The target is deoxyribodipyrimidine photo-lyase from Vibrio, and the sequence shown may be only one domain of it.

Target: MKLVWLRRDLRAVDNAALNEALISGEPVCALFVATPQQWQQHDLAPIQADLIYRRLFALQEELSALNVPLLYREVATFADSVDAVQQVAVASGAKQVLANRDYELNEQKRDALAAERLQQHGIDWHSFDDKCVMAPGSV

Starting binder, a 65-residue minibinder: SQEELMEEFNFEPVEYIEGLDDDELREAIREIFKEYLDDPNYVIMIYAEDGGYVVILLMPKKPNN

The two are predicted to dock like this:
Amino acid sequence: MKLVWLRRDLRAVDNAALNEALISGEPVCALFVATPQQWQQHDLAPIQADLIYRRLFALQEELSALNVPLLYREVATFADSVDAVQQVAVASGAKQVLANRDYELNEQKRDALAAERLQQHGIDWHSFDDKCVMAPGSV
Amino acid sequence: SQEELMEEFNFEPVEYIEGLDDDELREAIREIFKEYLDDPNYVIMIYAEDGGYVVILLMPKKPNN
């Protein structure tokens, strides 16, 4: 079983991590971890939050066509997302977690921590360059 | 079904709501399942079907005593 951790890459088309996960034909789940309290603290406008949910629900339709369930969790901060990913990966029996690389420094540090935590549970971390045109900080 | 896939992935459905449009799905996640969103013992699954969206509250399968 493979778990795809979706961050800013809320799409099924041209998604490197998702495409790689689907190649083997093994069961695949996707996970999105929302941080709505942190969105409010950084003055994320209500219109921007609405766009995240609209993109997420459209993504669910795309994932359903691929037989990929979409899992959803919430945490207080980006740093706490690592705990949520670890908890879902361990509970689901995932052997691999796949994600597209984020290019911001803090997100790279978060992903490094995630890889370390997952390795402690025998879960492989795989990241991919996914050069999708997406503005930094748009979510 | 996606529920059957979740049971294969070591989760079991606790509660679900179906036939939701976009606004109702957001309300179900944000308000109805509010207490479970940050609880590590639960996870939310979302999927689309012909009658609208479905949201399912999942928990890890309990060990057999």
């Amino acid at each position: 079983m493979k778990l795809v951790w979706l961050r800013r890459d809320l799409r099924a088309v041209d998604n490197a991590a998702l495409n790689e996960a689907l190649i083997s034909g093994e069961p695949v789940c996707a996970l999105f971890v929302a941080t709505p309290q942190q969105w409010q603290q950084h003055d994320l406008a209500p219109i921007q939050a609405d766009l995240i949910y609209r993109r997420l629900f459209a993504l669910q339709e795309e994932l359903s066509a691929l037989n990929v369930p979409l899992l959803y969790r919430e945490v207080a901060t980006f740093a706490d997302s690592v705990d949520a990913v670890q908890q879902v990966a361990v509970a689901s029996g995932a052997k691999q977690v796949l994600a597209n690389r984020d290019y911001e420094l803090n997100e790279q540090k978060r992903d490094a921590l995630a890889a370390e935590r997952l390795q402690q549970h025998g879960i492989d971390w795989h990241s991919f360059d996914d050069k999708c045109v997406m503005a930094p900080g748009s979510v | 079904s996606q529920e059957e896939l979740m049971e294969e992935f070591n989760f079991e459905p606790v509660e679900y709501i179906e036939g939701l449009d976009d606004d109702e799905l957001r309300e179900a996640i944000r308000e109805i399942f509010k207490e479970y969103l940050d609880d590590p013992n639960y996870v939310i699954m979302i999927y689309a079907e012909d009658g609208g969206y479905v949201v399912i509250l999942l928990m890890p399968k309990k060990p057999n005593n």

Everything below, structures and outcomes alike, was computed rather than measured: each candidate was judged on how convincing its interface looked in a predicted complex, so whether any of these designs really binds is unknown.

## Trial 1: L5R

The first candidate carried a single mutation, L5R, on the binder's first helix. Predicted affinity was essentially unchanged from the starting design. Leu5 had packed against the target's Pro69. Arg5 gave up that contact and hydrogen-bonded to the target's Asn67 instead, while the binder's Asn10 came to rest against Ser92. A likely reading is that a polar contact replaced a nonpolar one at about equal value. The starting design remained the best.

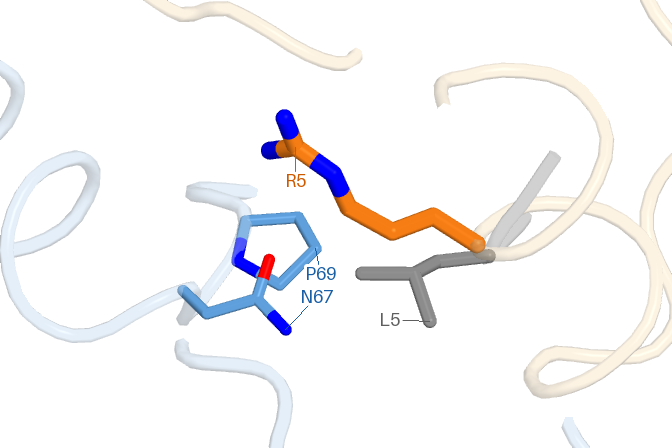
The L5R mutation, with the old side chain in gray, the new one in orange and the target's Asn67 and Pro69 in blue. Here and below, any dashes link polar atoms that lie close in one sampled model; a bond that most other predictions lack is treated as absent in the text.

## Trial 2: L5R, F11Y, M45H

This candidate again started from the original design and combined L5R with F11Y, on the first strand, and M45H, on the second. It was more likely to bind, by the model, than the best design so far. Arg5 now hydrogen-bonded to both the side chain and the backbone of Asn67 and also packed on Pro69. Tyr11 kept Phe11's contact with Ser92 but lost the one with Ala91. His45 lay against Pro69 and Leu71, just as Met45 had. Some contacts disappeared elsewhere, including the backbone pairing of the binder's Leu37 with Glu74.

Since L5R alone had changed little, the predicted gain seems to have needed F11Y, M45H or both, but nothing here separates them. All three mutations were carried forward.

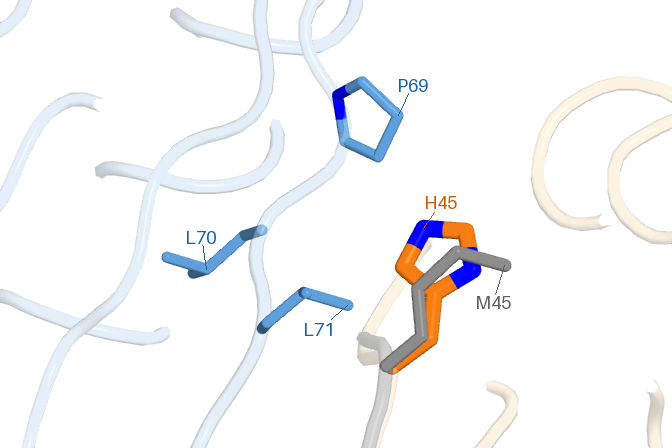
The M45H mutation, shown with the target's Pro69, Leu70 and Leu71.

## Trial 3: V43W, H45V, I46M

Three mutations fell close together on the binder's second strand: V43W, H45V and I46M. The candidate was far less likely to bind, by the model. In the best design so far, Val43 packed on the target's Leu71 and Arg73, His45 on Pro69 and Leu71, and Ile46 on Tyr72, with a backbone pairing to Leu70. The model could not place the new candidate reliably, so its own contacts cannot be read. The bulk of Trp43 may have been hard to fit in a spot that had held a small valine, but the three changes were not tested apart. None was kept.

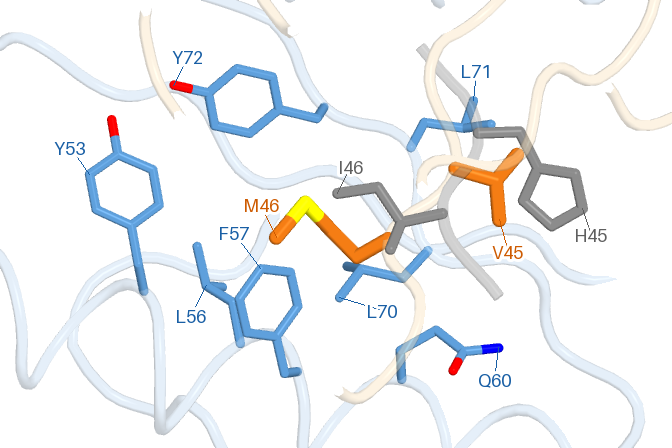
The I46M and H45V mutations, shown among target residues that include Phe57, Leu70, Leu71 and Tyr72.

## Trial 4: L37Y, V43F, H45R

The next candidate joined L37Y, in a loop, to V43F and H45R on the second strand. It was predicted to impair binding severely. Beforehand, Leu37 packed on the target's Glu74, Val43 on Leu71 and Arg73, and His45 on Pro69 and Leu71. No trustworthy placement came out for the mutant. One possible cause is Arg45, which would bring a full positive charge to a place bordered by nonpolar Pro69 and Leu71. The other two mutations could equally be to blame, and the best design so far stood.

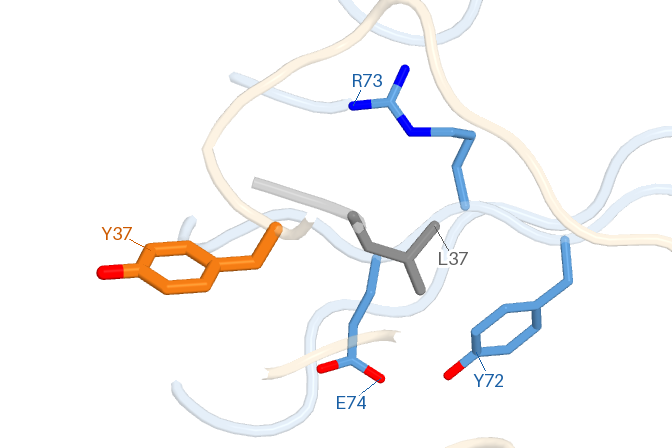
The L37Y mutation, laid onto the earlier design's pose, with the target's Tyr72, Arg73 and Glu74.

## Trial 5: L25A

L25A shortened a side chain on the binder's second helix. Predicted affinity barely moved. Leu25 had packed on the target's Phe57, and Ala25 still did. Asp22 and Ile46 of the binder also came into contact with Phe57, while Arg5 lost its hydrogen bond to the backbone of Asn67. The neighbors may have made up for the packing that the smaller side chain gave away. The mutation was not adopted.

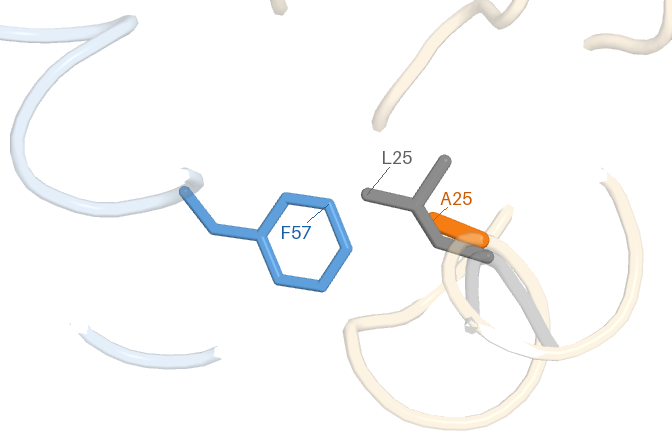
The L25A mutation, facing the target's Phe57.

## Trial 6: A48K

A48K placed a long, charged side chain on the second strand. The candidate was neither more nor less likely to bind, by the model. Ala48 had used its backbone to hydrogen-bond to the target's Gln60. Lys48 no longer made that bond, but it packed on Glu61 and formed a salt bridge with it, as opposite charges can. The new attraction perhaps just offset the lost hydrogen bond. The best design so far kept Ala48.

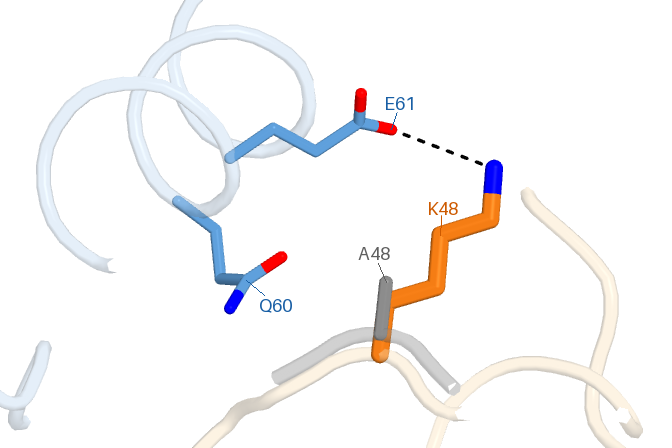
The A48K mutation, shown with the target's Gln60 and Glu61.

## Trial 7: N10L, R26N, Y47L

This candidate combined N10L, in a loop, R26N, on the second helix, and Y47L, on the second strand. Its predicted affinity was far lower. Asn10 had hydrogen-bonded through its side chain to the backbone of the target's Ala91. Arg26 had formed a salt bridge with Asp50 and packed on Asp50 and Phe57, whereas Tyr47 had only grazed Gln60. The mutant had no dependable pose. Leucine's side chain cannot hydrogen-bond and asparagine carries no charge for a salt bridge, so lost polar contacts are a reasonable suspicion, though the mutations were not separated. All three were dropped.

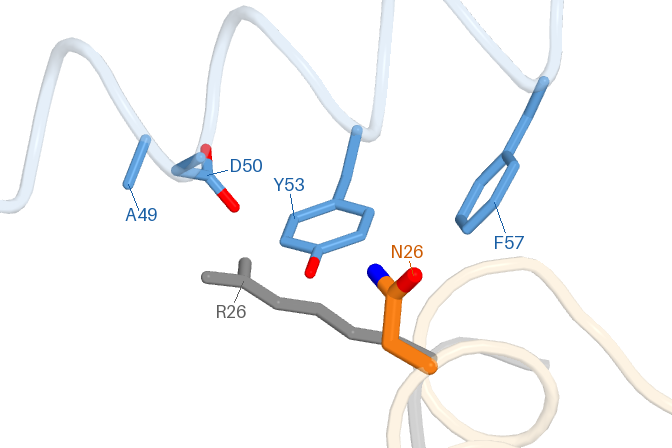
The R26N mutation, laid onto the earlier design's pose, with the target's Ala49, Asp50, Tyr53 and Phe57.

## Trial 8: R5N, E8W, I44R

Here R5N and E8W changed the first helix, and I44R the second strand. The candidate was much less likely to bind, by the model. Arg5 had been hydrogen-bonded to Asn67 and packed on Pro69. Glu8 had no steady contact with the target. Ile44 had packed on the target's Tyr72 and paired with it backbone to backbone. No pose for the mutant could be trusted. A charged Arg44 would probably suit the face of Tyr72's strand less well than a nonpolar side chain, but R5N or E8W may have contributed as much. The best design so far was unchanged.

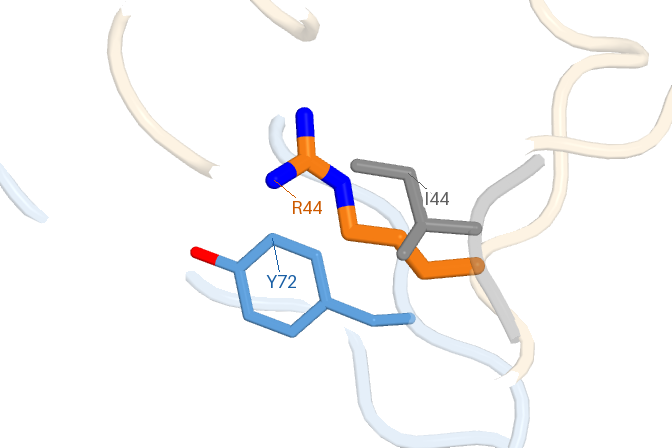
The I44R mutation, laid onto the earlier design's pose, with the target's Tyr72.

## Trial 9: I44F

I44F altered the same strand position on its own. Predicted affinity stayed about level. Phe44 preserved both the packing on Tyr72 and the backbone pairing with it. Around it, contacts shifted: the binder's Arg30 packed on Glu74, for instance, while Pro40 lost its backbone hydrogen bond to Arg73. Isoleucine and phenylalanine are both nonpolar, which may be why either could serve against Tyr72. Ile44 was retained.

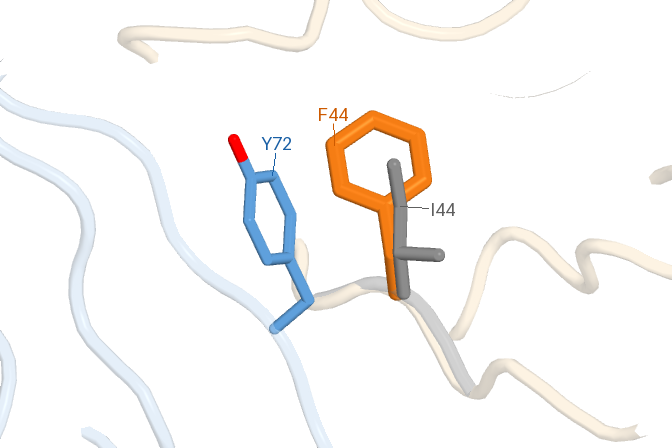
The I44F mutation, facing the target's Tyr72.

## Trial 10: E8S, Y11R

E8S, on the first helix, was paired with Y11R, on the first strand. The candidate was predicted to impair binding by a wide margin. Tyr11 had packed on the target's Ser92, and Glu8 had made no steady contact. The mutant could not be placed with any confidence. Arg11 exchanges an aromatic side chain for a charged one, which may have cost some packing, yet the known contacts are too modest to explain so large a drop. Neither mutation was taken up.

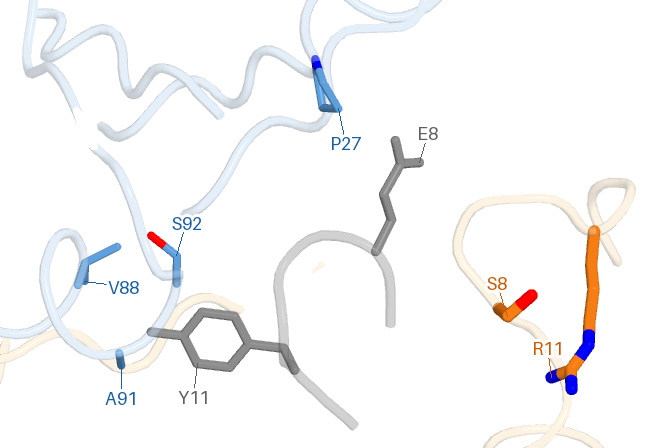
The Y11R and E8S mutations, laid onto the earlier design's pose, with the target's Pro27, Val88, Ala91 and Ser92.

## Trial 11: P40D

P40D was a single mutation in the loop before the second strand. Predicted affinity decreased greatly. Pro40 had hydrogen-bonded to the target's Arg73 through its backbone and packed on Gln87. The mutant's pose was too uncertain to show what replaced these contacts. Aspartate's negative charge might have been expected to attract Arg73, so charge gives no ready explanation, and the contacts leave the cause open. Proline stayed.

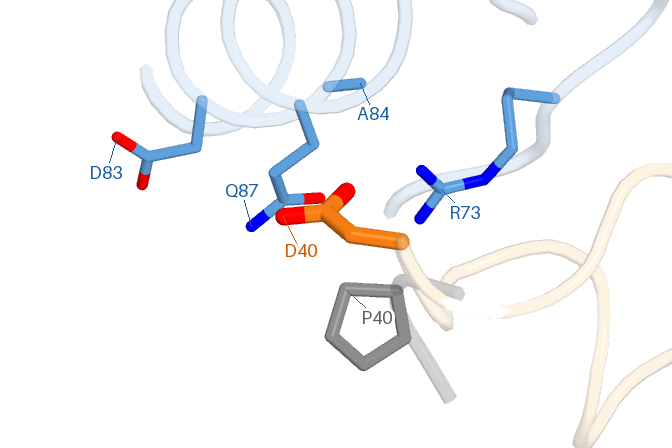
The P40D mutation, laid onto the earlier design's pose, with the target's Arg73, Asp83, Ala84 and Gln87.

## Trial 12: F9L

F9L replaced an aromatic residue on the first helix with a smaller nonpolar one. The candidate was less likely to bind, by the model, a clear loss but not a collapse. Phe9 had packed across the target's Met1, Pro27, Val28, Cys29 and Pro69. Leu9 held on to Cys29 alone, although the binder's Arg5 picked up a contact with Pro27. The likely reason is size: leucine is too small to cover the same nonpolar patch. Phe9 was kept.

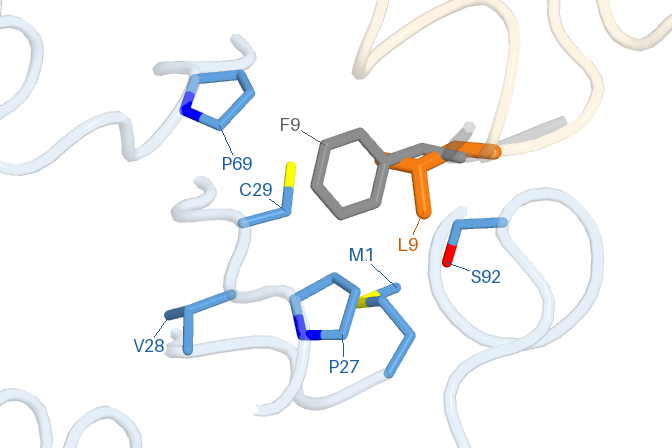
The F9L mutation, shown among target residues that include Met1, Pro27, Cys29 and Pro69.

## Trial 13: R5K

R5K exchanged one positively charged residue for another on the first helix. Its predicted affinity was far lower. Arg5 had hydrogen-bonded to the side chain and backbone of Asn67 and packed on Pro69, and no firm pose emerged with lysine. Positive charge alone was evidently not enough. Arginine's larger head group can form more hydrogen bonds than lysine's single amine, which may be what mattered beside Asn67. The best design so far kept Arg5.

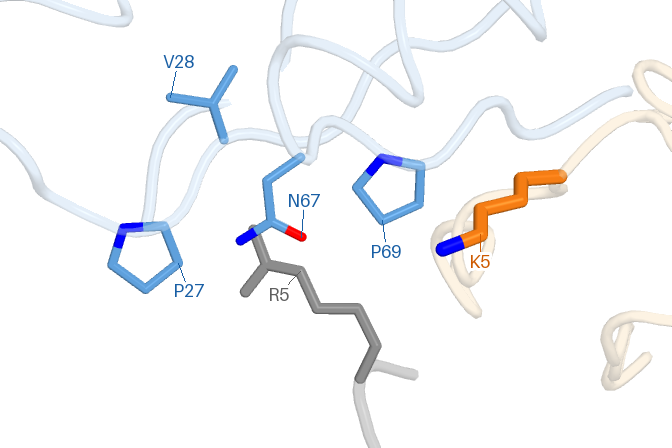
The R5K mutation, laid onto the earlier design's pose, with the target's Pro27, Val28, Asn67 and Pro69.

## Trial 14: L37K

L37K put a charged side chain in the loop after the second helix. The mutation was predicted to improve binding. Leu37 had packed on the target's Glu74, whereas Lys37 made no steady contact with the target at all. Instead, the binder's Phe33 packed on Glu74, Tyr42 packed on Arg73, and Asp39 hydrogen-bonded to Arg73 through its backbone. Phe9 and Val43 each lost some packing. A charged residue may simply be better suited than leucine to a spot away from the target, but the contacts do not prove it. L37K was carried forward with the three earlier mutations.

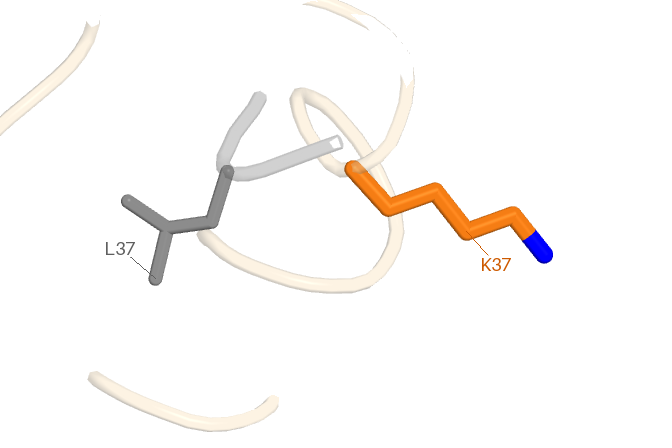
The L37K mutation, with the old binder laid onto the new pose and no target residue close enough to be drawn.

## Trial 15: L25A, I56M

L25A returned, now with I56M on the third strand. Predicted affinity was higher than that of the best design so far. Ala25 again packed on Phe57, joined by Asp22 and Ile46. Neither Ile56 nor Met56 touched the target steadily. Asp39 lost its backbone hydrogen bond to Arg73, and His45 lost its side-chain bond to the backbone of Leu70.

Alone, in a design that still had Leu37, L25A had been neutral. The gain could therefore come from I56M, from the pair, or from the changed surroundings, and the contacts do not decide. Both mutations were carried forward.

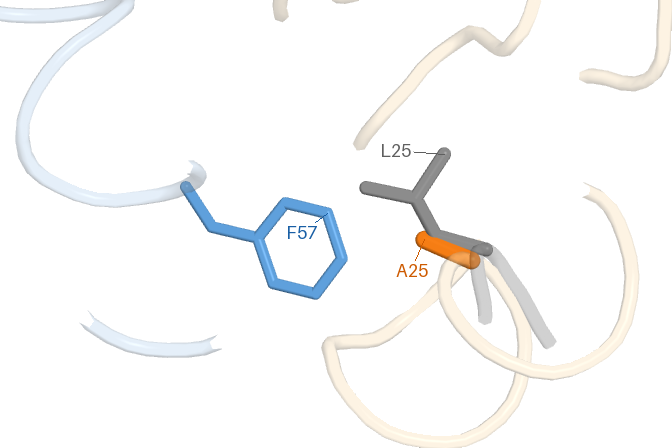
The L25A mutation, facing the target's Phe57.

## Trial 16: Y53L

Y53L removed an aromatic ring and its hydroxyl from the third strand. The candidate was more likely to bind, by the model. Tyr53 had packed on the target's Phe57 and Gln60, and Leu53 packed on the same residues. With the contacts alike, the reason must be tentative: a wholly nonpolar side chain may suit Phe57 better than one carrying a polar hydroxyl. Y53L joined the best design so far.

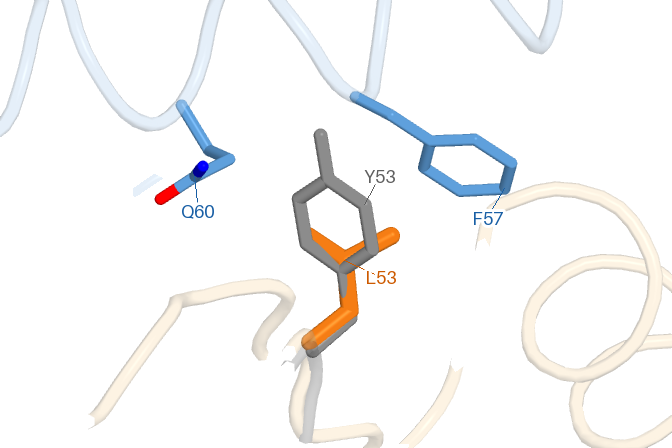
The Y53L mutation, shown with the target's Phe57 and Gln60.

## Trial 17: A48Y

A48Y brought a large aromatic side chain to the second strand. Predicted affinity was much the same. The backbone of residue 48 hydrogen-bonded to Gln60 before and after, and the only other change was that Val43 lost its packing on Arg73. Because the backbone makes this bond, the choice of side chain probably matters little. Ala48 stayed.

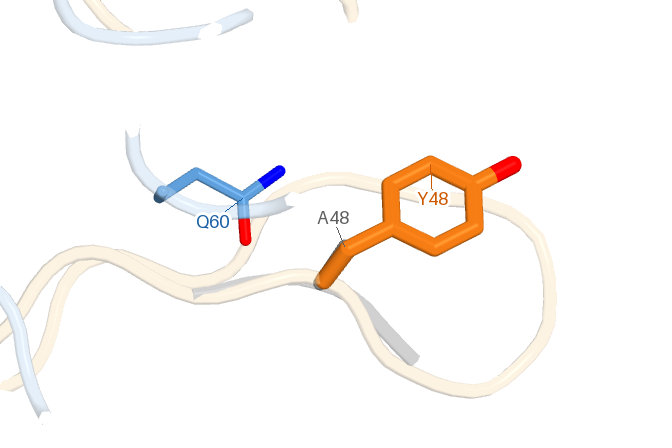
The A48Y mutation, shown with the target's Gln60.

## The final design

The best design overall was the one reached with Y53L. It carries L5R, F11Y, L25A, L37K, M45H, Y53L and I56M, and is far more likely to bind, by the model, than the starting design.

Final binder: SQEERMEEFNYEPVEYIEGLDDDEAREAIREIFKEYKDDPNYVIHIYAEDGGLVVMLLMPKKPNN

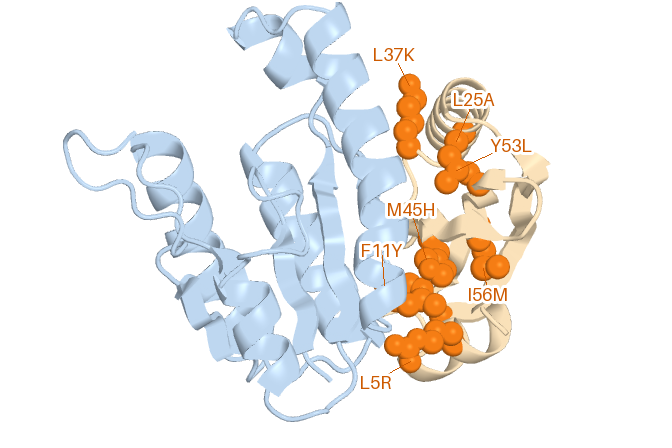
The whole final complex, with the target in pale blue, the binder in pale orange and the side chains that differ from the start as orange spheres.

## What this target wants from a binder

The predictions favor a binder whose second strand runs along the target's Leu70 to Arg73, with Ile44 and Ile46 pairing backbone to backbone with Tyr72 and Leu70. Position 44 accepted isoleucine or phenylalanine. Val43 and His45 served well beside Leu71; tryptophan or phenylalanine at 43, and valine or arginine at 45, appeared only in combinations that did far worse, so suspicion of them is fair but unproven.

Around Phe57, modest nonpolar side chains were favored: Leu53 improved on tyrosine, and Ala25 was at least tolerated. Next to it, Arg26 offers a positive charge to Asp50, and its one replacement came in a failed combination.

At the other end, Phe9 should stay large and aromatic to cover Met1, Pro27 and Cys29. Arg5 suits Asn67 and Pro69. Leucine was about as good in the starting design, but lysine was predicted to be much worse in a later one. Pro40 is best left alone, even though the contacts do not say why.

Position 48 tolerated alanine, lysine and tyrosine, and position 37 favored lysine without needing to touch the target. What to avoid, on this evidence, is trimming Phe9, treating lysine as a stand-in for Arg5, replacing Pro40 with aspartate and, more tentatively, placing charge or extra bulk on the central strand.